Interviewer: The target is a bacterial GCN5-like N-acetyltransferase, possibly one domain of it: MVIEASGKVIGTVGYYWEHCGSNWLEAGIIIYDPDYWNGGYGTEALTLWVDYLFSSLPLARVGITTWSGNKRMMKAAEKIGMQLEGRMRKCRIVNGAYYDSIRMGVLREEWEKRTSDK

The binder is a nanobody, numbered sequentially along its chain, which starts as: QVQLVESVGGLVQPGDSLRLSCAASGPILIIIRYAWFRQVPGKEREFVSHILSSGIIKYADSVEGRFTISRDSAKRTVYLQMNTLAPEDTAAYYCAALAMVPGGGQFIVLEESWGQGTLVTVSS

In silico complex, binder last:
């Protein structure tokens, strides 16, 4: 098919069921070009994705899984109100060095509170 | 595929105002950000302004106070109101968008798309 305007894919968003019967998923975002995090775009994309998941599915929470070397993802999750929920030490090997697996998450009531005004 | 179509620019006098618009179309789930850039021939493209879905707005120092970005979500359109135009504002103006779009199967991609550009000339 002919494409008249050229777009550049800079990342993806998704989720996977940790346990479908419990409505428990882990959300994901991959940004291929790390410079996009410097403009706040990664945080904005993560916010919109979490909003979409809560509005589309009967979730009590949205979680993310990342690793201790991915400080940008950890910071973005903190900025949108996620809490550290787990740190599994030395679960990942990257270039011969061990890193931790990081779990963060936010509850629906916490998410709704952050967007509502008093 | 996301397509961005800018309005027709124009030839104006110093001190005049001009409003640009850019309409987005295609299989868009969510617009993350709209942006305006401009380019003088022979120079690097420069940032003018952006508006994020959250409402956060940023301007380049050279246009702050004179230009205003806004959006109409229902029309998927971004605007740039350019006031107090000077010859230094002469450039091709491009809109850009970062959006969530279907990528096939279960994938949703983050896609950055650009308009074709529109010329604004401020005569001396």
């Amino acid at each position: 098919m002919v494409i008249e305007a050229s777009g550049k894919v800079i990342g993806t968003v998704g989720y996977y069921w940790e346990h479908c019967g419990s409505n428990w998923l882990e959300a994901g975002i991959i940004i291929y070009d790390p410079d996009y995090w410097n403009g706040g775009y990664g945080t904005e994309a993560l916010t919109l994705w979490v909003d979409y998941l809560f509005s589309s599915l009967p979730l009590a929470r949205v979680g993310i899984t990342t690793w201790s070397g991915n400080k940008r993802m950890m910071k973005a999750a903190e900025k949108i109100g996620m809490q550290l929920e787990g740190r599994m030490r030395k679960c990942r090997i990257v270039n011969g060095a061990y890193y931790d697996s990081i779990r963060m998450g936010v509850l629906r009531e916490e998410w709704e509170k952050r967007t509502s005004d008093k | 595929q996301v397509q961005l179509v800018e309005s027709v620019g124009g030839l104006v006098q110093p001190g005049d105002s001009l409003r640009l618009s850019c309409a987005a179309s295609g299989p868009i789930l969510i617009i993350i950000r709209y942006a305006w850039f401009r380019q003088v021939p022979g120079k690097e493209r420069e940032f003018v302004s952006h508006i994020l879905s959250s409402g956060i707005i940023k301007y380049a120092d050279s246009v702050e106070g004179r230009f205003t970005i806004s959006r109409d979500s229902a029309k998927r359109t971004v605007y740039l109101q350019m006031n107090t135009l000077a010859p230094e504002d002469t450039a091709a103006y491009y809109c850009a968008a970062l959006a969530m779009v279907p990528g096939g199967g279960q994938f949703i991609v983050l896609e950055e798309s650009w308009g074709q550009g529109t010329l604004v000339t401020v005569s001396s």

How does it sit?

Designer: Every structure and binding effect here comes from prediction, not laboratory measurement. The binder's CDR3 runs along a target strand: I108, L110 and E112 make backbone hydrogen bonds with target V13, G11, I10 and K8. CDR1 and CDR2 cover the target helix bearing Y41, E44, L48 and Y52, while binder M100 lies between helix and strand.

Interviewer: Take S54D+V109L+L110F. In CDR2, S54 hydrogen-bonds to target E44; V109 touches target V9, and L110 target I10, G11, V13 and I29. Would you estimate that binding strengthens, weakens or holds?

Designer: It weakens, by this estimate, with no reliable pose. Aspartate might repel target E44, but the substitutions can't be separated. The starting design remains the reference, the best so far.

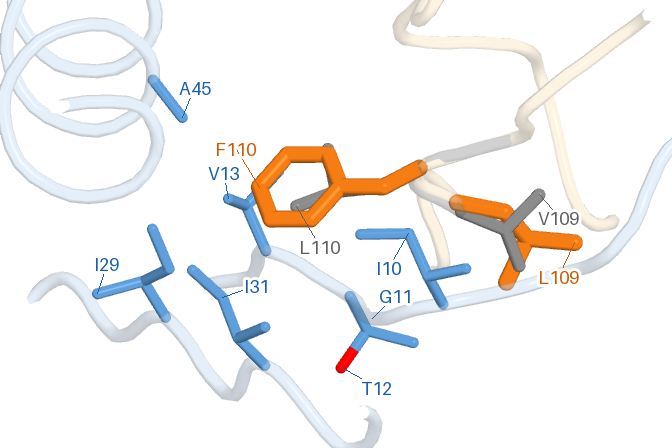
L110F and V109L near target I10, G11 and V13, with old side chains gray, new ones orange and target residues blue. The close-ups each come from a single predicted structure, whose polar contacts are dashed; the text follows the consensus of the predictions, so the two can differ.

Interviewer: In CDR3, E111 touches only target G7. Hypothetically, would E111Y make the binder worse or better?

Designer: Far better, the prediction says. Tyrosine spans target G7, K8 and V9, binder L29 reaches target Y52, and framework W114 gains a backbone bond to target S6. The ring probably covers the strand more fully, helping the pairing extend. This becomes the reference.

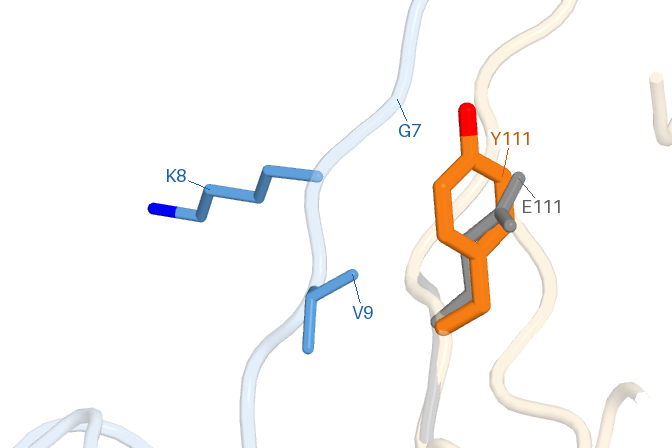
E111Y beside target G7, K8 and V9.

Interviewer: CDR1's R33 hydrogen-bonds to target Y41. M100 and I108 both contact target V13 and W49, and M100 also A45. With R33L+M100H+I108F, would binding suffer?

Designer: Yes, predicted binding suffers badly, and no dependable pose emerges. Leucine can't make arginine's hydrogen bond, and histidine may be too polar for methionine's hydrophobic surroundings.

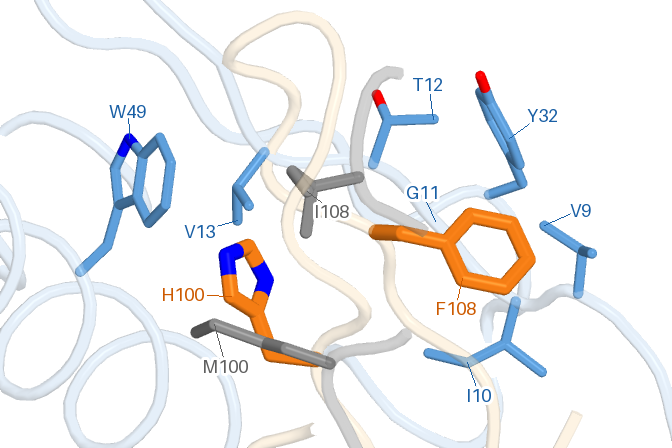
I108F and M100H near target V13 and W49, overlaid on the reference pose.

Interviewer: R33Q+V109E+L110R changes the residues against target Y41, V9 and the I10 to V13 stretch. Is binding lost?

Designer: Yes, it declines steeply in the prediction, leaving the placement uncertain. Two charges replace hydrophobic side chains along the strand, and burying them is probably costly.

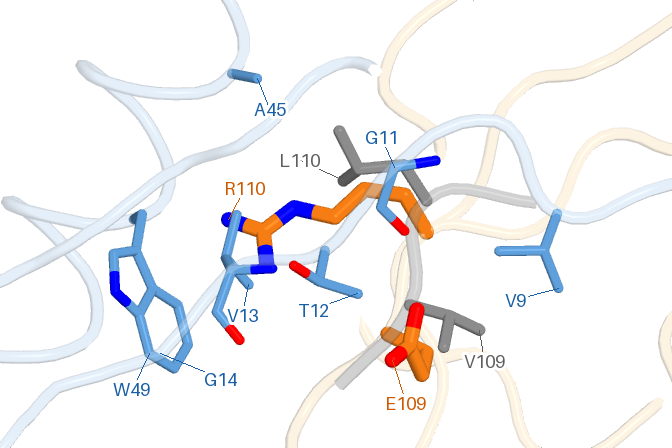
L110R and V109E near target V9, G11 and V13, overlaid on the reference pose.

Interviewer: CDR1's I30 touches target L48 and Y52, I108 target V13 and W49, and Y111 target G7 to V9. What's your estimate for I30L+I108F+Y111E?

Designer: Binding is about preserved, by this estimate, so the reference stays. Each new side chain touches less, and W114's backbone bond goes, but binder Q106 now hydrogen-bonds to target Y15. That may compensate, suggesting the tyrosine's value depends on context.

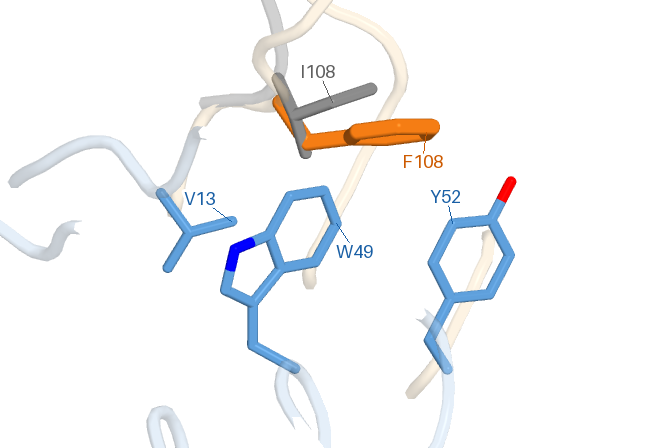
I108F near target V13, W49 and Y52.

Interviewer: I108 lies against target V13 and W49, E112 bonds to target K8 and Y36, and S113 grazes target S6 and G7. Would I108R+E112Q+S113R be worse or better?

Designer: Much worse, as modelled, without a trustworthy pose. Arginine beside target W49 and V13 may put a charge where hydrophobic packing belongs, though the others could contribute.

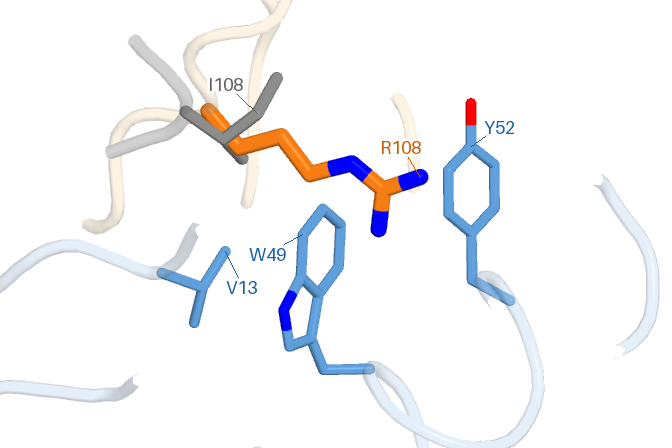
I108R near target V13 and W49, overlaid on the reference pose.

Interviewer: If I108F alone were made, at that same contact with target V13 and W49, would binding suffer?

Designer: No, it's expected to hold steady. Phenylalanine keeps the backbone bond and packs on target W49. Binder Q106 engages target Y15, while binder I30 leaves target Y52. It looks like an even trade, and isn't carried forward here.

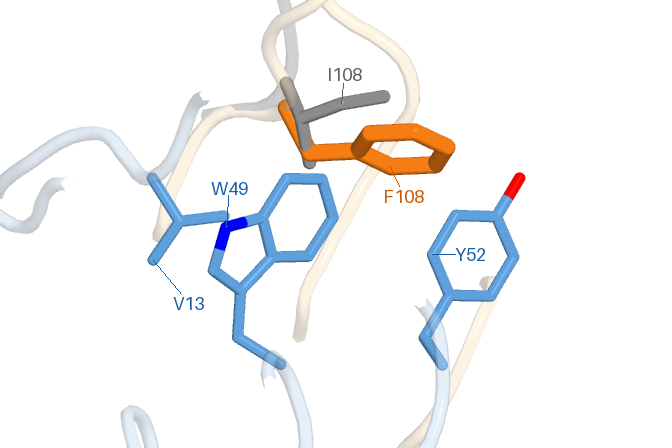
I108F alongside target V13, W49 and Y52.

Interviewer: M100 contacts target V13, A45 and W49, V109 target V9, and E112 target K8 and Y36. Is binding lost with M100E+V109M+E112Q?

Designer: Yes, computed binding falls sharply, and no pose is convincing. My suspect is the glutamate, a charge among nonpolar target side chains.

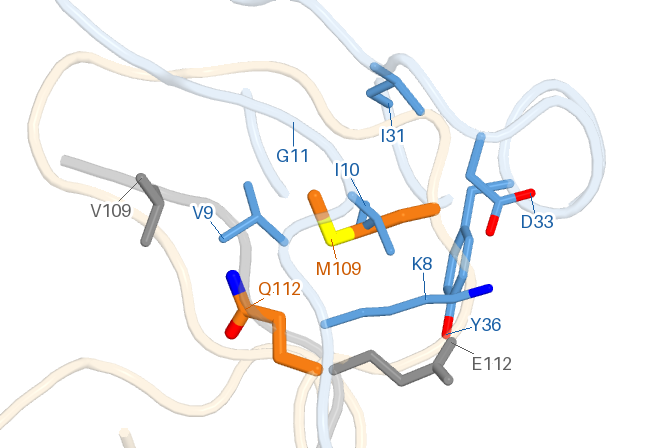
V109M and E112Q near target K8, V9 and Y36, overlaid on the reference pose.

Interviewer: M100L+I108W+L110N replaces three residues that all touch target V13. Does it strengthen, weaken or preserve binding?

Designer: It weakens it greatly, by this estimate, with no settled pose. Asparagine offers little to a hydrophobic patch, and tryptophan might crowd target W49.

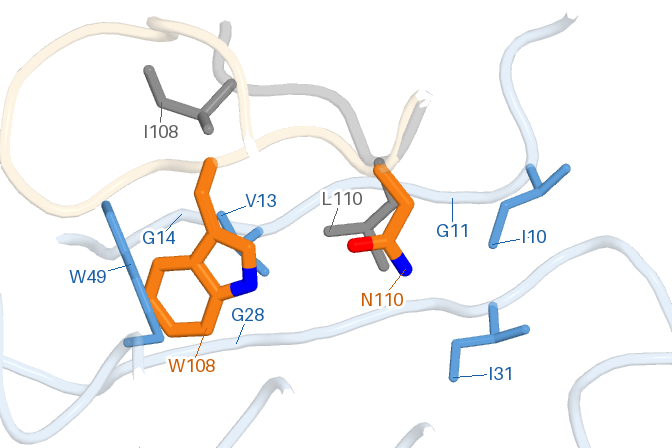
L110N and I108W near target I10, V13 and W49, overlaid on the reference pose.

Interviewer: CDR2's L52 touches target Y41 and E44, CDR3's L98 target I10 and Y36, and L110 the strand. Would L52I+L98S+L110F be worse or better?

Designer: Far worse, in the prediction, and the binder has no clear position. Serine probably leaves a gap beside target I10, while both other substitutions alter the packing shape.

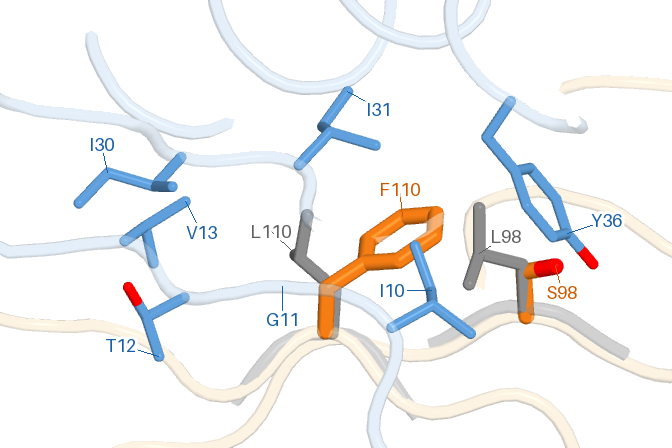
L110F and L98S near target I10, V13 and Y36, overlaid on the reference pose.

Interviewer: R33 and CDR2's H50 hydrogen-bond to target Y41, and S53 to target E44. Would binding suffer with R33F+H50Y+S53H?

Designer: Yes, heavily, according to the model. The rings still touch the helix, but both bonds to target Y41 vanish, as does the serine side chain's bond to E44. Packing apparently doesn't replace this polar network.

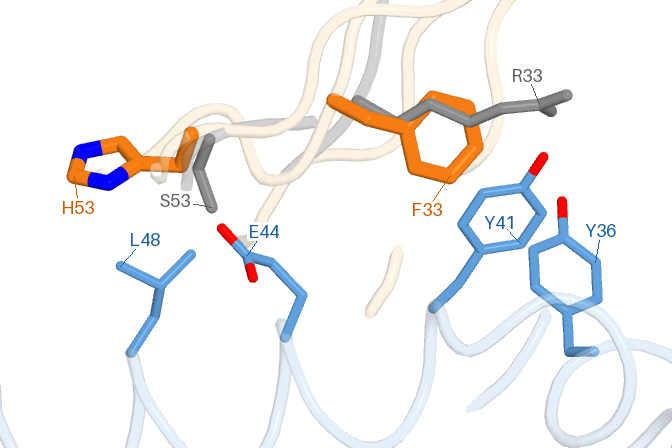
S53H and R33F near target Y41, E44 and L48.

Interviewer: Is binding lost with M100S, where methionine meets target V13, A45 and W49?

Designer: Yes, predicted binding drops drastically, and the pose becomes unreliable. This single substitution shows that the position matters. Serine is presumably too short and polar to bridge helix and strand.

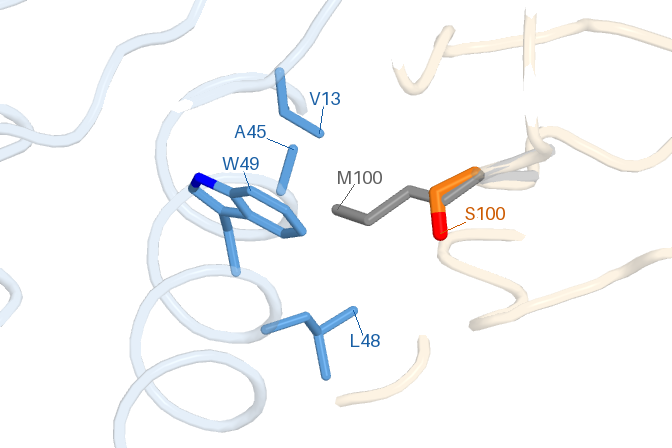
M100S near target V13, A45 and W49, overlaid on the reference pose.

Interviewer: In CDR3, G103 and F107 have no consistent target contact, while I108 touches target V13 and W49. Your estimate for G103E+F107H+I108F?

Designer: It strengthens binding, by this estimate, and becomes the reference. F108 keeps both contacts, H107 grazes target V13, and E103 has no stable partner. Binder L98 shifts toward target Y41 and L110 toward target I31, while S53 loses one bond. Since I108F alone is neutral, the other substitutions probably contribute, but the contacts don't explain how.

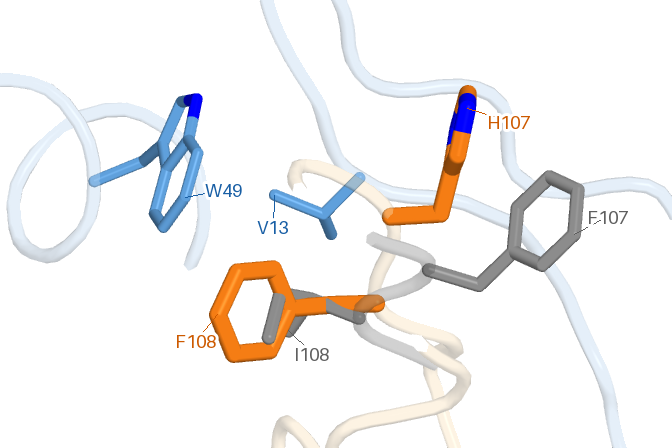
I108F and F107H near target V13 and W49.

Interviewer: M100 spans target V13, A45 and W49, H107 brushes target V13, and V109 rests on target V9. Would M100L+H107F+V109G be worse or better?

Designer: Worse, as computed. F107 touches target G14, but leucine reaches only target V13, glycine abandons V9, and binder R33 loses its bond to target Y41. Shorter side chains plausibly leave the interface underfilled.

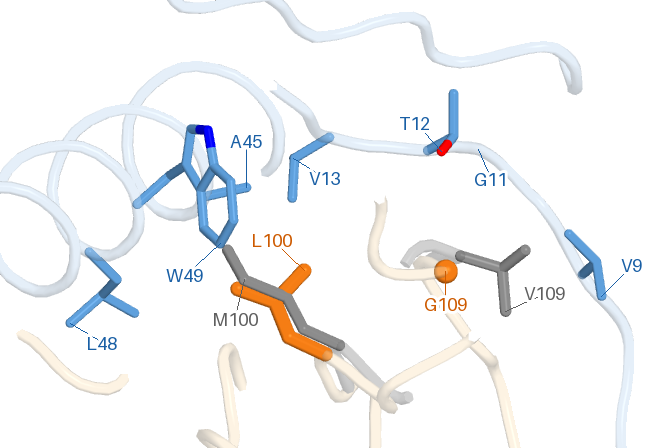
M100L and V109G near target V9, V13 and W49.

Interviewer: CDR1's I32 contacts target E44, A45 and L48; L110 and Y111 line the target strand. Would binding suffer with I32L+L110F+Y111F?

Designer: Yes, the predicted loss is large. F111 keeps tyrosine's contacts, and F110 reaches further, to target I29 and A45. But L32 leaves target E44, binder H50 loses its bond to target Y41, and binder L52 its packing there. The extra bulk may shift the binder against the helix.

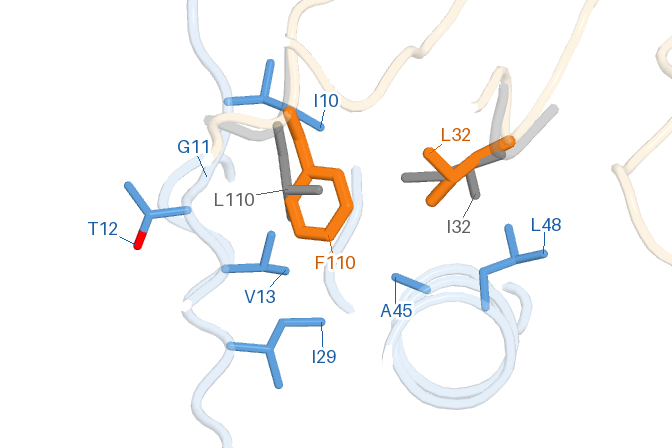
L110F and I32L near target V13, I29, A45 and L48.

Interviewer: L52 touches target Y41 and E44, Y111 covers target G7 to V9, and E112 bonds to target K8 and Y36. Is binding lost with L52Q+Y111R+E112Q?

Designer: Yes, modelled binding declines. Arginine only skims the strand, Q112 loses the bond to target Y36, and Q52 and binder H50 leave target Y41. A new salt bridge from binder R33 to target E44 apparently doesn't repay that.

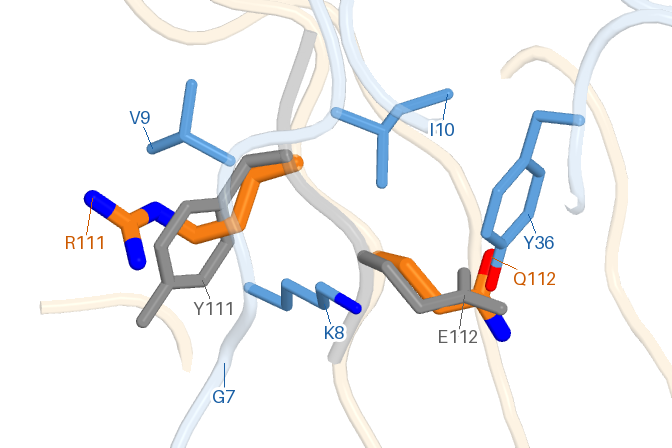
E112Q and Y111R near target K8, V9 and Y36.

Interviewer: L52 rests on target Y41 and E44, F108 on target V13 and W49, and L110 along the strand. How do you estimate L52I+F108Y+L110F?

Designer: It weakens binding considerably, by this estimate. Y108 keeps its contacts, but I52 leaves target Y41, binder S53 loses its backbone bond to target E44, and F110 again reaches target A45. Every candidate containing L110F has fared worse, suggesting crowding, though it never appears alone.

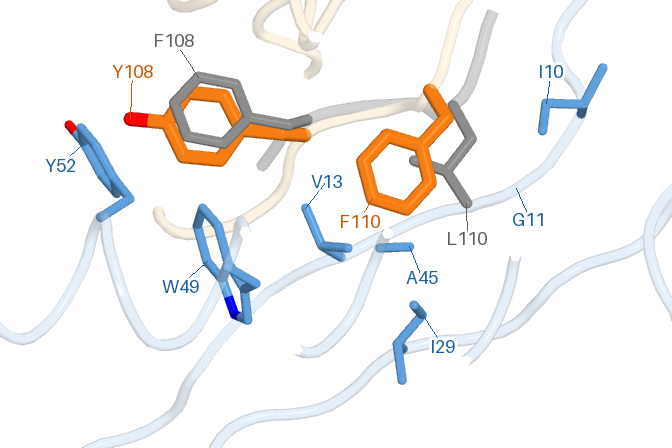
L110F and F108Y near target V13, A45 and W49.

Interviewer: I32 sits on target E44, A45 and L48, Y111 on target G7 to V9, and S113 near target S6 and G7. Would I32H+Y111L+S113L be worse or better?

Designer: Far worse, the model predicts. Both leucines keep their predecessors' contacts, but H32 leaves target E44, binder S54 loses a bond there, and binder E112 stops packing on target Y36. Histidine may fit the helix poorly.

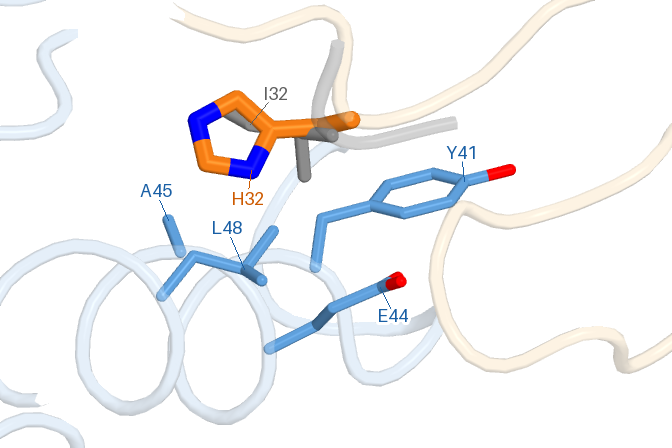
I32H near target E44, A45 and L48.

Interviewer: Which design comes out best overall?

Designer: The one carrying E111Y and G103E+F107H+I108F, predicted to bind far better than the start, with a confidently modelled interface: QVQLVESVGGLVQPGDSLRLSCAASGPILIIIRYAWFRQVPGKEREFVSHILSSGIIKYADSVEGRFTISRDSAKRTVYLQMNTLAPEDTAAYYCAALAMVPEGGQHFVLYESWGQGTLVTVSS

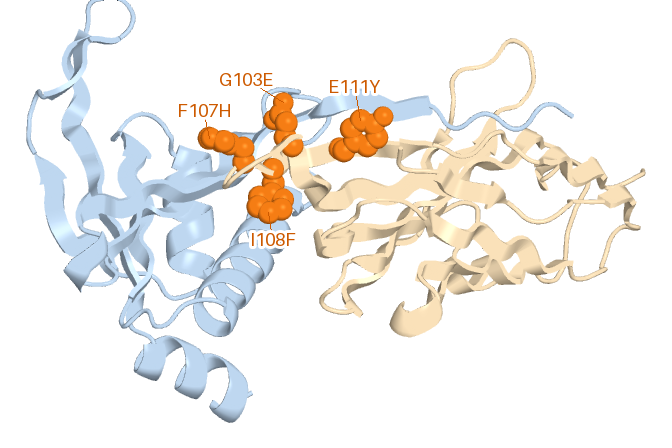
The final complex, target pale blue and binder pale orange, with side chains that differ from the start as orange spheres.

Interviewer: What does this target want from a binder?

Designer: The predictions favor a CDR3 paired backbone to backbone with the target strand, through binder positions 108, 110 and 112, extended by W114. They favor methionine at 100, isoleucine or phenylalanine at 108, valine at 109, leucine at 110, tyrosine at 111, and glutamate at 112 facing target Y36.

On the helix, they favor hydrophobic binder I30, I32 and L52, with R33 and H50 hydrogen-bonding to target Y41, and S53 and S54 to target E44.

They disfavor serine at 100, the clearest single result. With less certainty, since those substitutions come in groups, they disfavor charged or polar side chains at 100 and 108 to 110, extra bulk at 110, and trading the bonds to target Y41 and E44 for aromatic packing.